Mutations at the interface between an antibody Fv and a STAS domain-containing protein

The target is a STAS domain-containing protein from Gammaproteobacteria.

Target sequence: MGNSMDPVHIEHTADTTHVALEAALGIRDARALHEKLNTVLAAATAIVIDGSRIERLDAAAMQVLAGFTRAARQRGLALTWHSPSPVLQQAARVLGLEIILEMAS

Starting Fv sequence: VH: QVQLVQSGAEVKKPGASVKVSCKASGYDLFFAFIHWVRQAPGQGLEWMGETLDLFDLITYNEKFKGKATMTRDTSTSTAYMELSSLRSEDTAVYYCTIESVTSYAFKYWGQGTLVTVSS VL: DIVMTQTPLSLSVTPGQPASISCRSSQSLLYNNGYNYLEWYLQKPGQSPKLLIYKASSRASGVPDRFSGSGSGTDFTLKISRVEAEDVGVYYCFQTLQLPNTFGQGTKLEIK

Backbone model:
């Protein structure tokens, strides 16, 4: 059994990939996030991102998420957010990234 | 201050190859799309493709698949585009441009590299 | 591929007069997030292209307010309220909604 502080948990279903973000995402997670989220893009399915656990994130984590949503959109992959936390929503508003991150209510 | 500096003009014979470089300063290329755009003499702009190191993505416009090879060296902040089996139709100015994952458009452009293919 | 069609392909304008350039896309550029993935670029003679407008109507930093973009869906317009000598060049619309990203043919603006 691996001992891991993975910044993201991924679960594939038949036509949807579920992405659950962990509570703290920061610059030390940025490159590890890239690996995990790249597998989601490769799966080429609809994507549901669960941001409900996010309690802390920084600018590097936001850049990773912005690049991810942009890459998914350009590849025609449907992407929806499930319950983005208040912290995540505030960070997106302050940074002007709500449109790029596709966080619609 | 973000700046993109491209390699100098090249004159090549048909059948040769050329590798154009694009060195970025003032920006972390890991979080940037690098796009390549060509402009044949007297013609409009044409999007060739993009790369993004963040997700190991390389996407070519189908027209240039097999002709162009786009690579990067993040340690030197340099993007490359190699054109193979050059023909006279490949004579053009080739631009690199950068798009941040948090931006909306091509804000920073290289100065362009003229590649001339002549017998 | 999304085809971008500009009109006119060339125009000649007396300094101080307005100019208007149309761009039509073969598919809607309006996405579910309310964003039109349409940009305008100016390429001055001998120079690299320079961003003027993004999101169909937002001016890039440092672009004079005499430039404005409008439109949504498939029909977009770039307007210059009073053309100045430094506005000479070729104007391109560009879509980033889907790959491959595509430019319009360009509109050459000259001073009469």
């Amino acid at each position: 059994m691996g001992n891991s502080m993975d910044p993201v948990h991924i679960e594939h279903t038949a036509d949807t990939t579920h992405v659950a973000l962990e509570a703290a995402l920061g610059i030390r997670d940025a490159r590890a996030l890239h690996e995990k989220l790249n597998t989601v893009l490769a799966a080429a399915t609809a994507i549901v991102i669960d941001g409900s656990r996010i309690e802390r994130l920084d600018a590097a984590a936001m850049q990773v998420l912005a690049g991810f949503t942009r890459a998914a959109r350009q590849r025609g992959l449907a992407l929806t957010w499930h319950s983005p936390s208040p912290v995540l929503q505030q960070a997106a508003r302050v940074l002007g990234l709500e449109i790029i991150l596709e966080m619609a209510s | 201050q973000v700046q993109l500096v491209q390699s100098g003009a090249e004159v090549k014979k048909p059948g040769a190859s050329v590798k154009v470089s694009c060195k970025a300063s003032g920006y972390d290329l890991f979080f940037a799309f690098i796009h390549w755009v060509r402009q044949a003499p007297g013609q409009g702009l044409e999007w060739m493709g993009e790369t993004l190191d963040l997700f190991d993505l390389i996407t070519y416009n189908e027209k240039f698949k097999g002709k162009a090879t786009m690579t990067r060296d993040t340690s030197t902040s340099t993007a490359y585009m190699e054109l193979s089996s050059l023909r006279s139709e490949d004579t053009a100015v080739y631009y690199c441009t950068i798009e941040s994952v948090t931006s909306y458009a091509f804000k920073y452009w290289g100065q362009g590299t003229l590649v001339t293919v002549s017998s | 591929d999304i085809v971008m069609t500009q009109t006119p392909l060339s125009l000649s304008v007396t300094p101080g007069q307005p100019a208007s350039i149309s761009c039509r896309s073969s598919q809607s550029l309006l996405y579910n997030n309310g964003y039109n993935y349409l940009e305008w670029y100016l390429q001055k003679p001998g120079q690299s292209p320079k961003l003027l407008i993004y999101k169909a109507s937002s001016r890039a930093s440092g672009v004079p307010d005499r430039f404005s973009g409008s439109g949504s869906g498939t029909d977009f317009t770039l307007k210059i309220s009073r053309v100045e000598a430094e506005d000479v060049g070729v104007y391109y619309c560009f879509q980033t909604l889907q790959l491959p990203n595509t430019f319009g043919q360009g509109t050459k603006l000259e001073i009469k």

The site is largely helical, comprising target residues from His34 to Leu41, from Ala60 to Leu79, and around Ile99. All structures and binding effects described here are computed, not measured. Numbering is sequential along each chain, and residues without a heavy-chain or light-chain label belong to the target. Each mutant is built on and compared with the template, the best design up to that point.

Heavy-chain F106E gives a large predicted gain. Neither side chain at this CDR-H3 position makes steady contact with the target, so the effect is probably indirect. Gln74 loses a hydrogen bond to the light-chain Thr96 backbone but gains one to heavy-chain Glu50, along with packing from heavy-chain Phe33. The heavy-chain Ser100 backbone also bonds to Arg70. This mutant becomes the template.

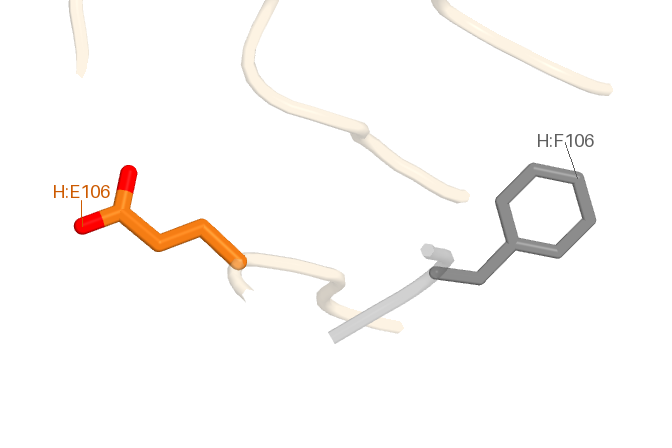
Heavy-chain F106E, with the old binder overlaid on the new pose and no target residue near enough to draw; close-ups show old side chains in gray, new ones in orange and target residues in blue. These views use one predicted model apiece and draw its polar contacts as dashes; the discussion ignores those that don't recur across predictions.

Light-chain Y31R/L97E comes out behind in the prediction. In CDR-L1, light-chain Tyr31 lies against Arg73 and hydrogen-bonds to Glu102. The arginine replacing it loses Glu102 and brings a like charge close to Arg73, which may outweigh the new salt bridge between Arg73 and light-chain Glu97.

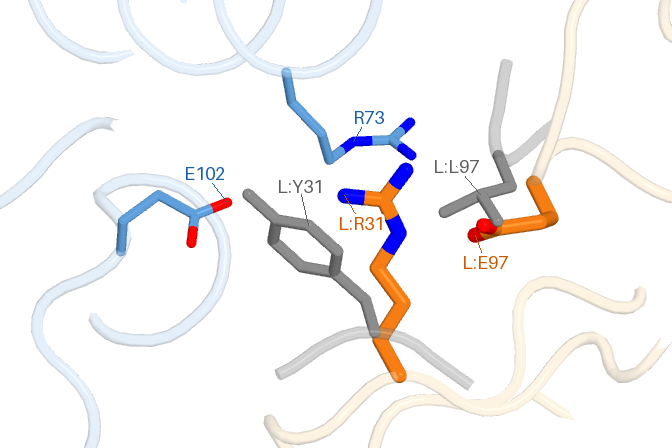
Light-chain Y31R/L97E with target Arg73 and Glu102.

Heavy-chain F55R/Y104H with light-chain N33R/Y35N leaves predicted affinity about the same, and the template is kept. In CDR-H2, heavy-chain Phe55 occupies a mostly nonpolar patch formed by His34, Leu37, Asn38, Leu41, Gly67 and Phe68. Arginine gives up this patch, and the other mutations largely remove contacts with Arg70, Ile99 and Ile100. The Fv settles differently, however, and a salt bridge from heavy-chain Asp28 to Arg31, plus heavy-chain Phe30 against His34, may compensate.

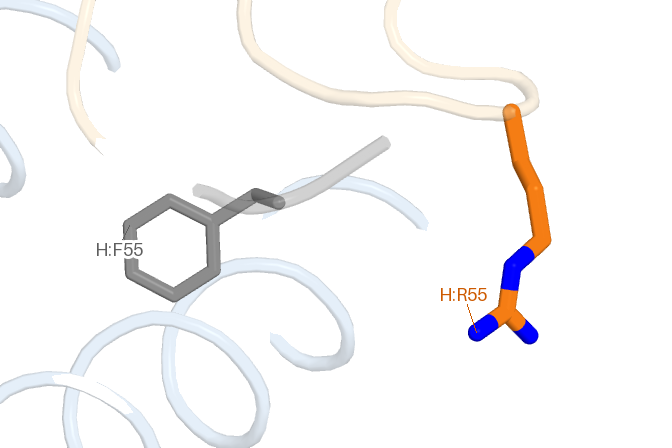
Heavy-chain F55R, with the old binder overlaid on the new pose and no target residue in range.

Heavy-chain L54P/F55E/E99D with light-chain Y31L produces a predicted loss. Both mutated CDR-H2 residues disengage, giving up the nonpolar patch, Val64 and backbone hydrogen bonds to His34 and Asn38. Heavy-chain Asp99, one carbon shorter than glutamate, loses the salt bridge to Arg70, while light-chain Leu31 keeps Arg73 but not Glu102. Any of these could contribute.

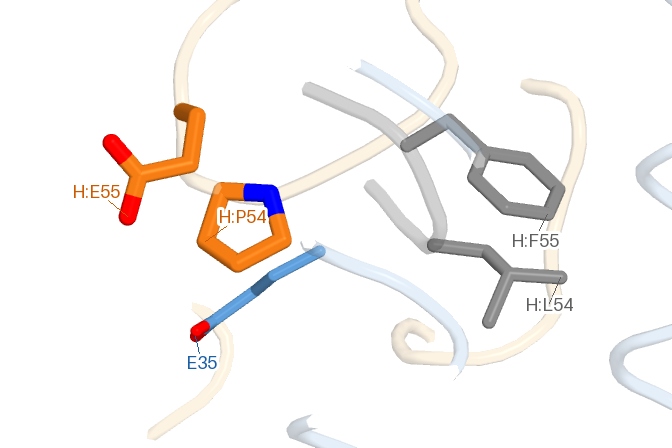
Heavy-chain L54P/F55E near target Glu35, with the old binder overlaid on the new pose.

Predicted affinity is lower for heavy-chain F31E/F33P with light-chain Y31D/L97Y. In CDR-H1, the glutamate still meets Gln63, and the proline retains Arg70 but loses Gln74. Light-chain Tyr97 preserves a backbone bond to Arg73, whereas light-chain Asp31 leaves both Arg73 and Glu102, perhaps because it is short and shares the charge of Glu102.

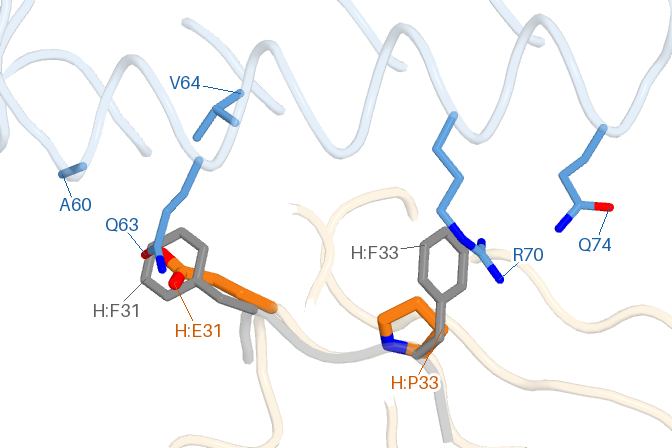
Heavy-chain F31E/F33P with target Ala60, Gln63, Val64, Arg70 and Gln74.

Heavy-chain F55A with light-chain Y37Q falls far behind in the prediction. Light-chain Gln37 stays against Arg73, as the tyrosine did, and adds a hydrogen bond. The alanine loses every contact of the phenyl ring, making the vacated patch the likelier cause, although the mutations are not tested separately.

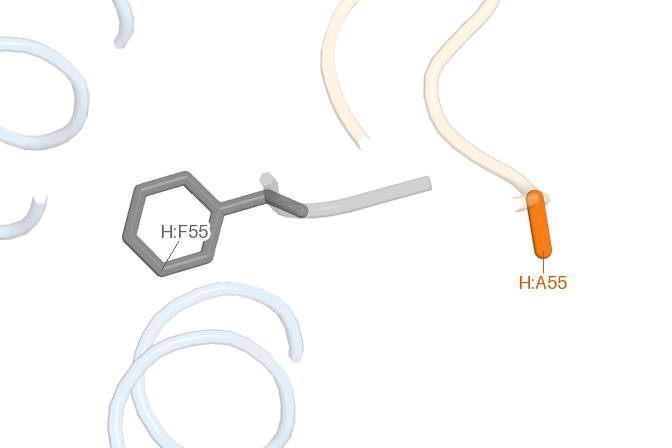
Heavy-chain F55A, with the old binder overlaid on the new pose and no target residue in range.

Heavy-chain F31S/L54W/L57F with light-chain L97D shows a large predicted loss. Heavy-chain Trp54 extends to Gln63 and Gly67, heavy-chain Phe57 reaches Leu41, and light-chain Asp97 pairs with Arg73. Against this, the serine only grazes Gln63, and Gln74 loses heavy-chain Phe33 and Glu50. These contacts do not readily explain the size of the loss.

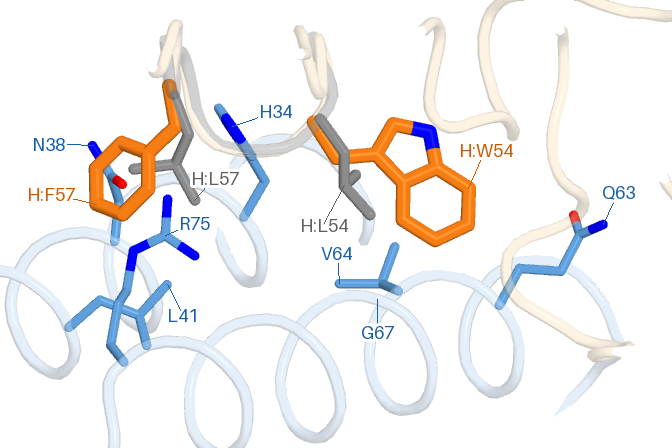
Heavy-chain L54W/L57F with target His34, Asn38, Leu41, Gln63, Val64, Gly67 and Arg75.

For heavy-chain D53E/L54D with light-chain N33R/L99F, predicted affinity is much lower. Heavy-chain Asp54 bonds to His34 but abandons Val64, a nonpolar partner better suited to leucine, and heavy-chain Glu53 makes no steady contact. Light-chain Phe99 keeps Gln74, while light-chain Arg33 loses Ile99. The Fv also moves, breaking the heavy-chain Phe55 backbone bond to Asn38, so the damage appears distributed.

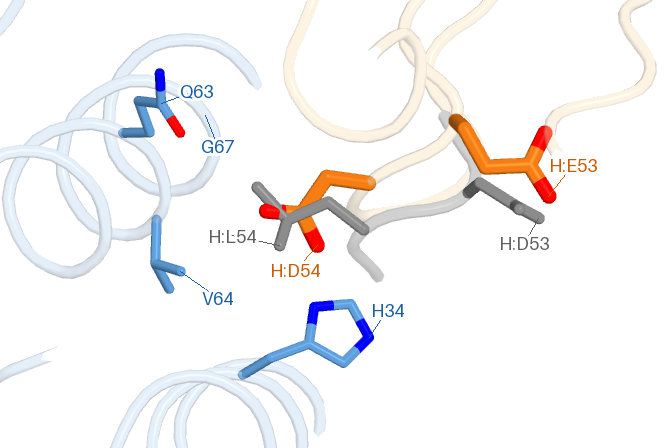
Heavy-chain D53E/L54D with target His34, Gln63, Val64 and Gly67.

Heavy-chain F55I alone causes a large predicted loss. Isoleucine retains His34 and the backbone bond to Asn38 but no longer reaches Leu37, Leu41, Gly67 or Phe68, and two heavy-chain contacts with Gln74 also lapse. Hydrophobicity alone seems insufficient here, since this shorter, β-branched side chain fails to span the patch.

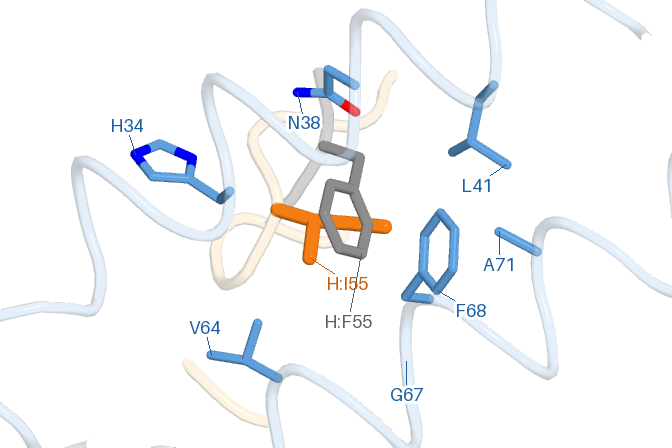
Heavy-chain F55I with target His34, Asn38, Leu41, Val64, Gly67, Phe68 and Ala71.

Light-chain N33M/L99Y lowers predicted affinity. The methionine extends the asparagine's contact with Ile99 to Glu102 and Met103, and the tyrosine rests against Gln74 as leucine did. However, light-chain Tyr31 loses Glu102 and heavy-chain Glu50 loses its bond to Gln74, suggesting that the added packing does not repay the lost hydrogen bonds.

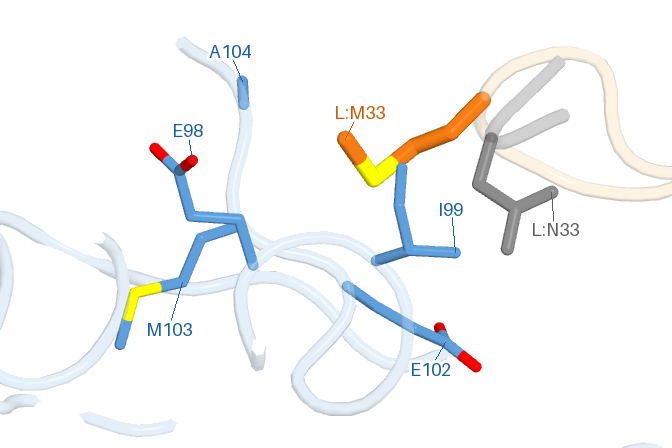
Light-chain N33M with target Glu98, Ile99, Glu102, Met103 and Ala104.

Heavy-chain F33D/L54R/D56S with light-chain Y37A comes out far behind in the prediction. All four positions disengage: heavy-chain 33 from Arg70 and Gln74, heavy-chain 54 and 56 from His34, and light-chain 37 from Arg73. The Fv repositions, and new heavy-chain contacts with Arg31, His34 and Glu35 apparently cannot replace the two aromatic rings and the CDR-H2 bonds.

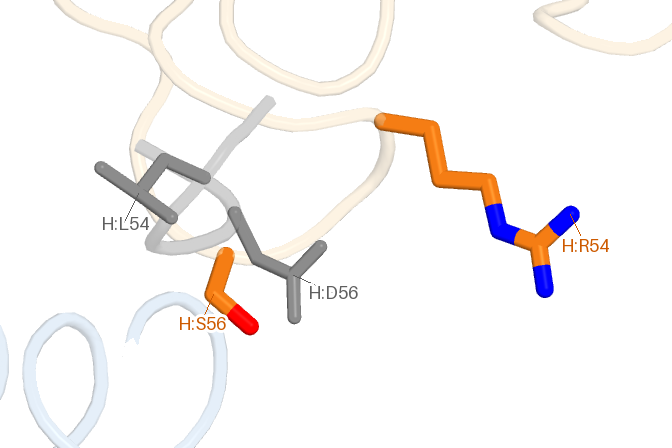
Heavy-chain L54R/D56S, with the old binder overlaid on the new pose and no target residue in range.

A large predicted loss follows heavy-chain F55L/E99D/T102Y with light-chain Y35F. The original residues engage, respectively, the nonpolar patch, Arg70, Gln63 with Leu97, and Ile99. The mutant cannot be placed reliably on the target, so its contacts offer no explanation.

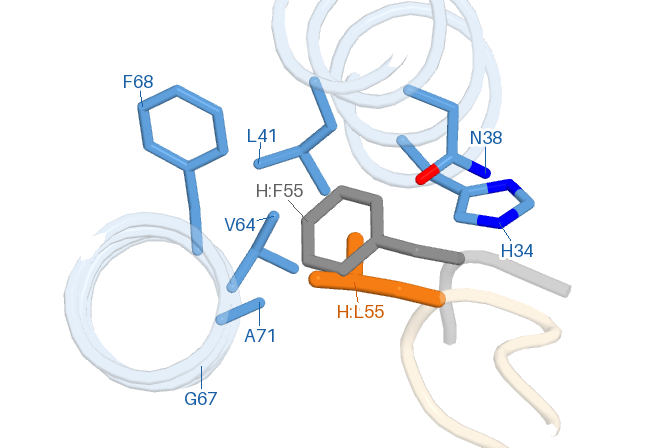
Heavy-chain F55L with target His34, Asn38, Leu41, Val64, Gly67, Phe68 and Ala71.

Heavy-chain L57Y with light-chain Y35Q has much lower predicted affinity. The new residues keep their predecessors' partners, Arg75 and Ile99 respectively. The losses lie elsewhere, as the heavy-chain Val101 backbone releases Arg70 and light-chain Tyr31 releases Glu102, which points to an indirect effect.

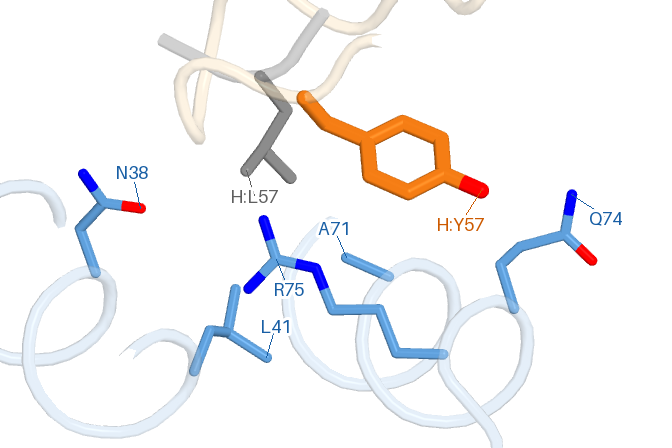
Heavy-chain L57Y with target Asn38, Leu41, Ala71, Gln74 and Arg75.

Heavy-chain T59G results in a predicted loss. The threonine hydrogen-bonds to Arg75, and glycine has no side chain to do so. Heavy-chain Leu57 also leaves Arg75 and the heavy-chain Phe55 backbone releases Asn38, so the threonine may help hold CDR-H2 in place.

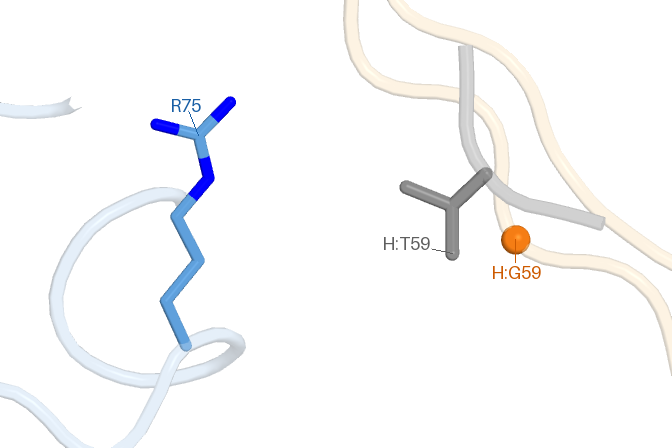
Heavy-chain T59G with target Arg75.

Light-chain Y31R/Y35V comes out ahead in the prediction and becomes the template. Light-chain Arg31 remains against Arg73, forms a salt bridge with Glu102 and bonds to the Leu77 backbone. The valine only brushes Ile99, but heavy-chain Tyr104 now meets that residue and light-chain Asn33 bonds to its backbone. Because Y31R lost ground alongside light-chain L97E, its value probably depends on neighbors that let it reach Glu102.

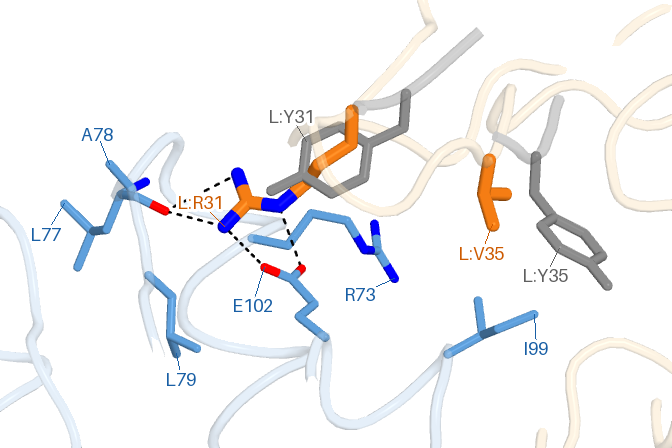
Light-chain Y31R/Y35V with target Arg73, Leu77, Ala78, Leu79, Ile99 and Glu102.

Heavy-chain L29F/F33Y/L52S with light-chain T96D yields a predicted gain and is carried forward. Heavy-chain Tyr33 keeps a ring against Arg70 and adds a hydrogen bond to the Gly67 backbone, while heavy-chain Phe29 and Ser52 make no steady contact. In CDR-L3, light-chain Asp96 retains the backbone bond to Arg73 and engages Gln74 through both backbone and side chain. Heavy-chain Glu50 switches from Gln74 to a salt bridge with Arg70. This richer polar network plausibly accounts for the gain, though no mutation is isolated.

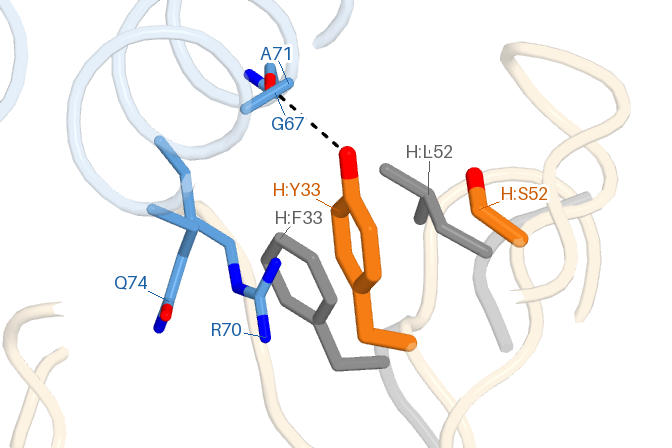
Heavy-chain F33Y/L52S with target Gly67, Arg70, Ala71 and Gln74.

Heavy-chain F55M with light-chain L97F is about level in the prediction, and the template stays. Methionine loses Leu37 but keeps His34, Gly67, Phe68 and the backbone bond to Asn38, so its long, flexible side chain seems to cover much of the patch. Light-chain Phe97 makes only glancing contact with Arg73, where leucine sat more closely.

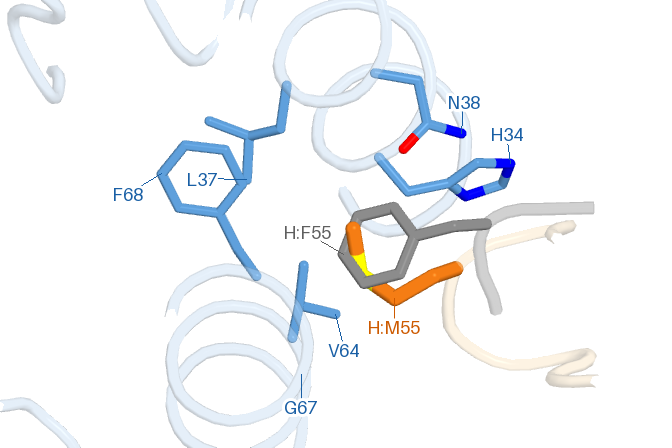
Heavy-chain F55M with target His34, Leu37, Asn38, Val64, Gly67 and Phe68.

The best design overall combines heavy-chain L29F/F33Y/L52S/F106E with light-chain Y31R/Y35V/T96D. Its predicted affinity is much higher than that of the starting Fv, and its interface is modelled with confidence.

Final Fv sequence: VH: QVQLVQSGAEVKKPGASVKVSCKASGYDFFFAYIHWVRQAPGQGLEWMGETSDLFDLITYNEKFKGKATMTRDTSTSTAYMELSSLRSEDTAVYYCTIESVTSYAEKYWGQGTLVTVSS VL: DIVMTQTPLSLSVTPGQPASISCRSSQSLLRNNGVNYLEWYLQKPGQSPKLLIYKASSRASGVPDRFSGSGSGTDFTLKISRVEAEDVGVYYCFQDLQLPNTFGQGTKLEIK

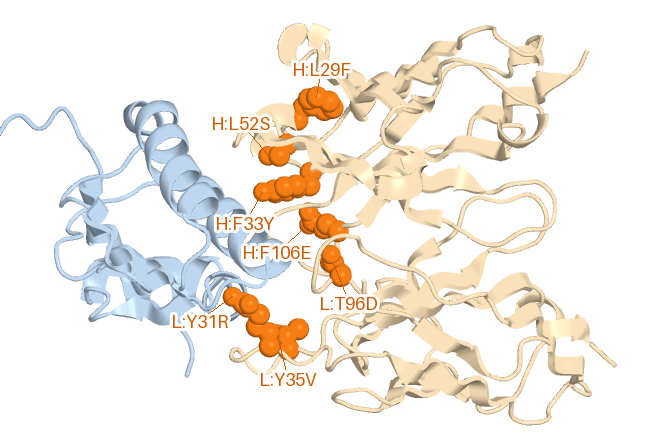
The final complex, with the target in pale blue, the binder in pale orange and side chains that differ from the start as orange spheres.

The predictions favor a nonpolar anchor beside a polar network. Heavy-chain 55 suits phenylalanine, or possibly methionine, reaching across to Gly67 and Phe68, with heavy-chain Leu54 against Val64. Arg70 is best met by full-length glutamates at heavy-chain 50 and 99 and a tyrosine at heavy-chain 33. Arg73 and Gln74 take packing from light-chain Tyr37 and hydrogen bonds from CDR-L3, including light-chain Asp96. Light-chain 31 needs a long polar side chain that reaches Glu102, while light-chain Asn33 and heavy-chain Tyr104 cover Ile99 and Ile100. Outside the contact surface, glutamate is clearly preferred to phenylalanine at heavy-chain 106.

The predictions disfavor isoleucine at heavy-chain 55 and glycine at heavy-chain 59. Less certainly, since these appear only in combinations, they argue against small or acidic residues at heavy-chain 55, charge at heavy-chain 54, aspartate at heavy-chain 99, and an unpaired positive charge beside Arg73. Added bulk or a new salt bridge is not expected to help if it costs the existing bonds to Arg70, Gln74 or Glu102.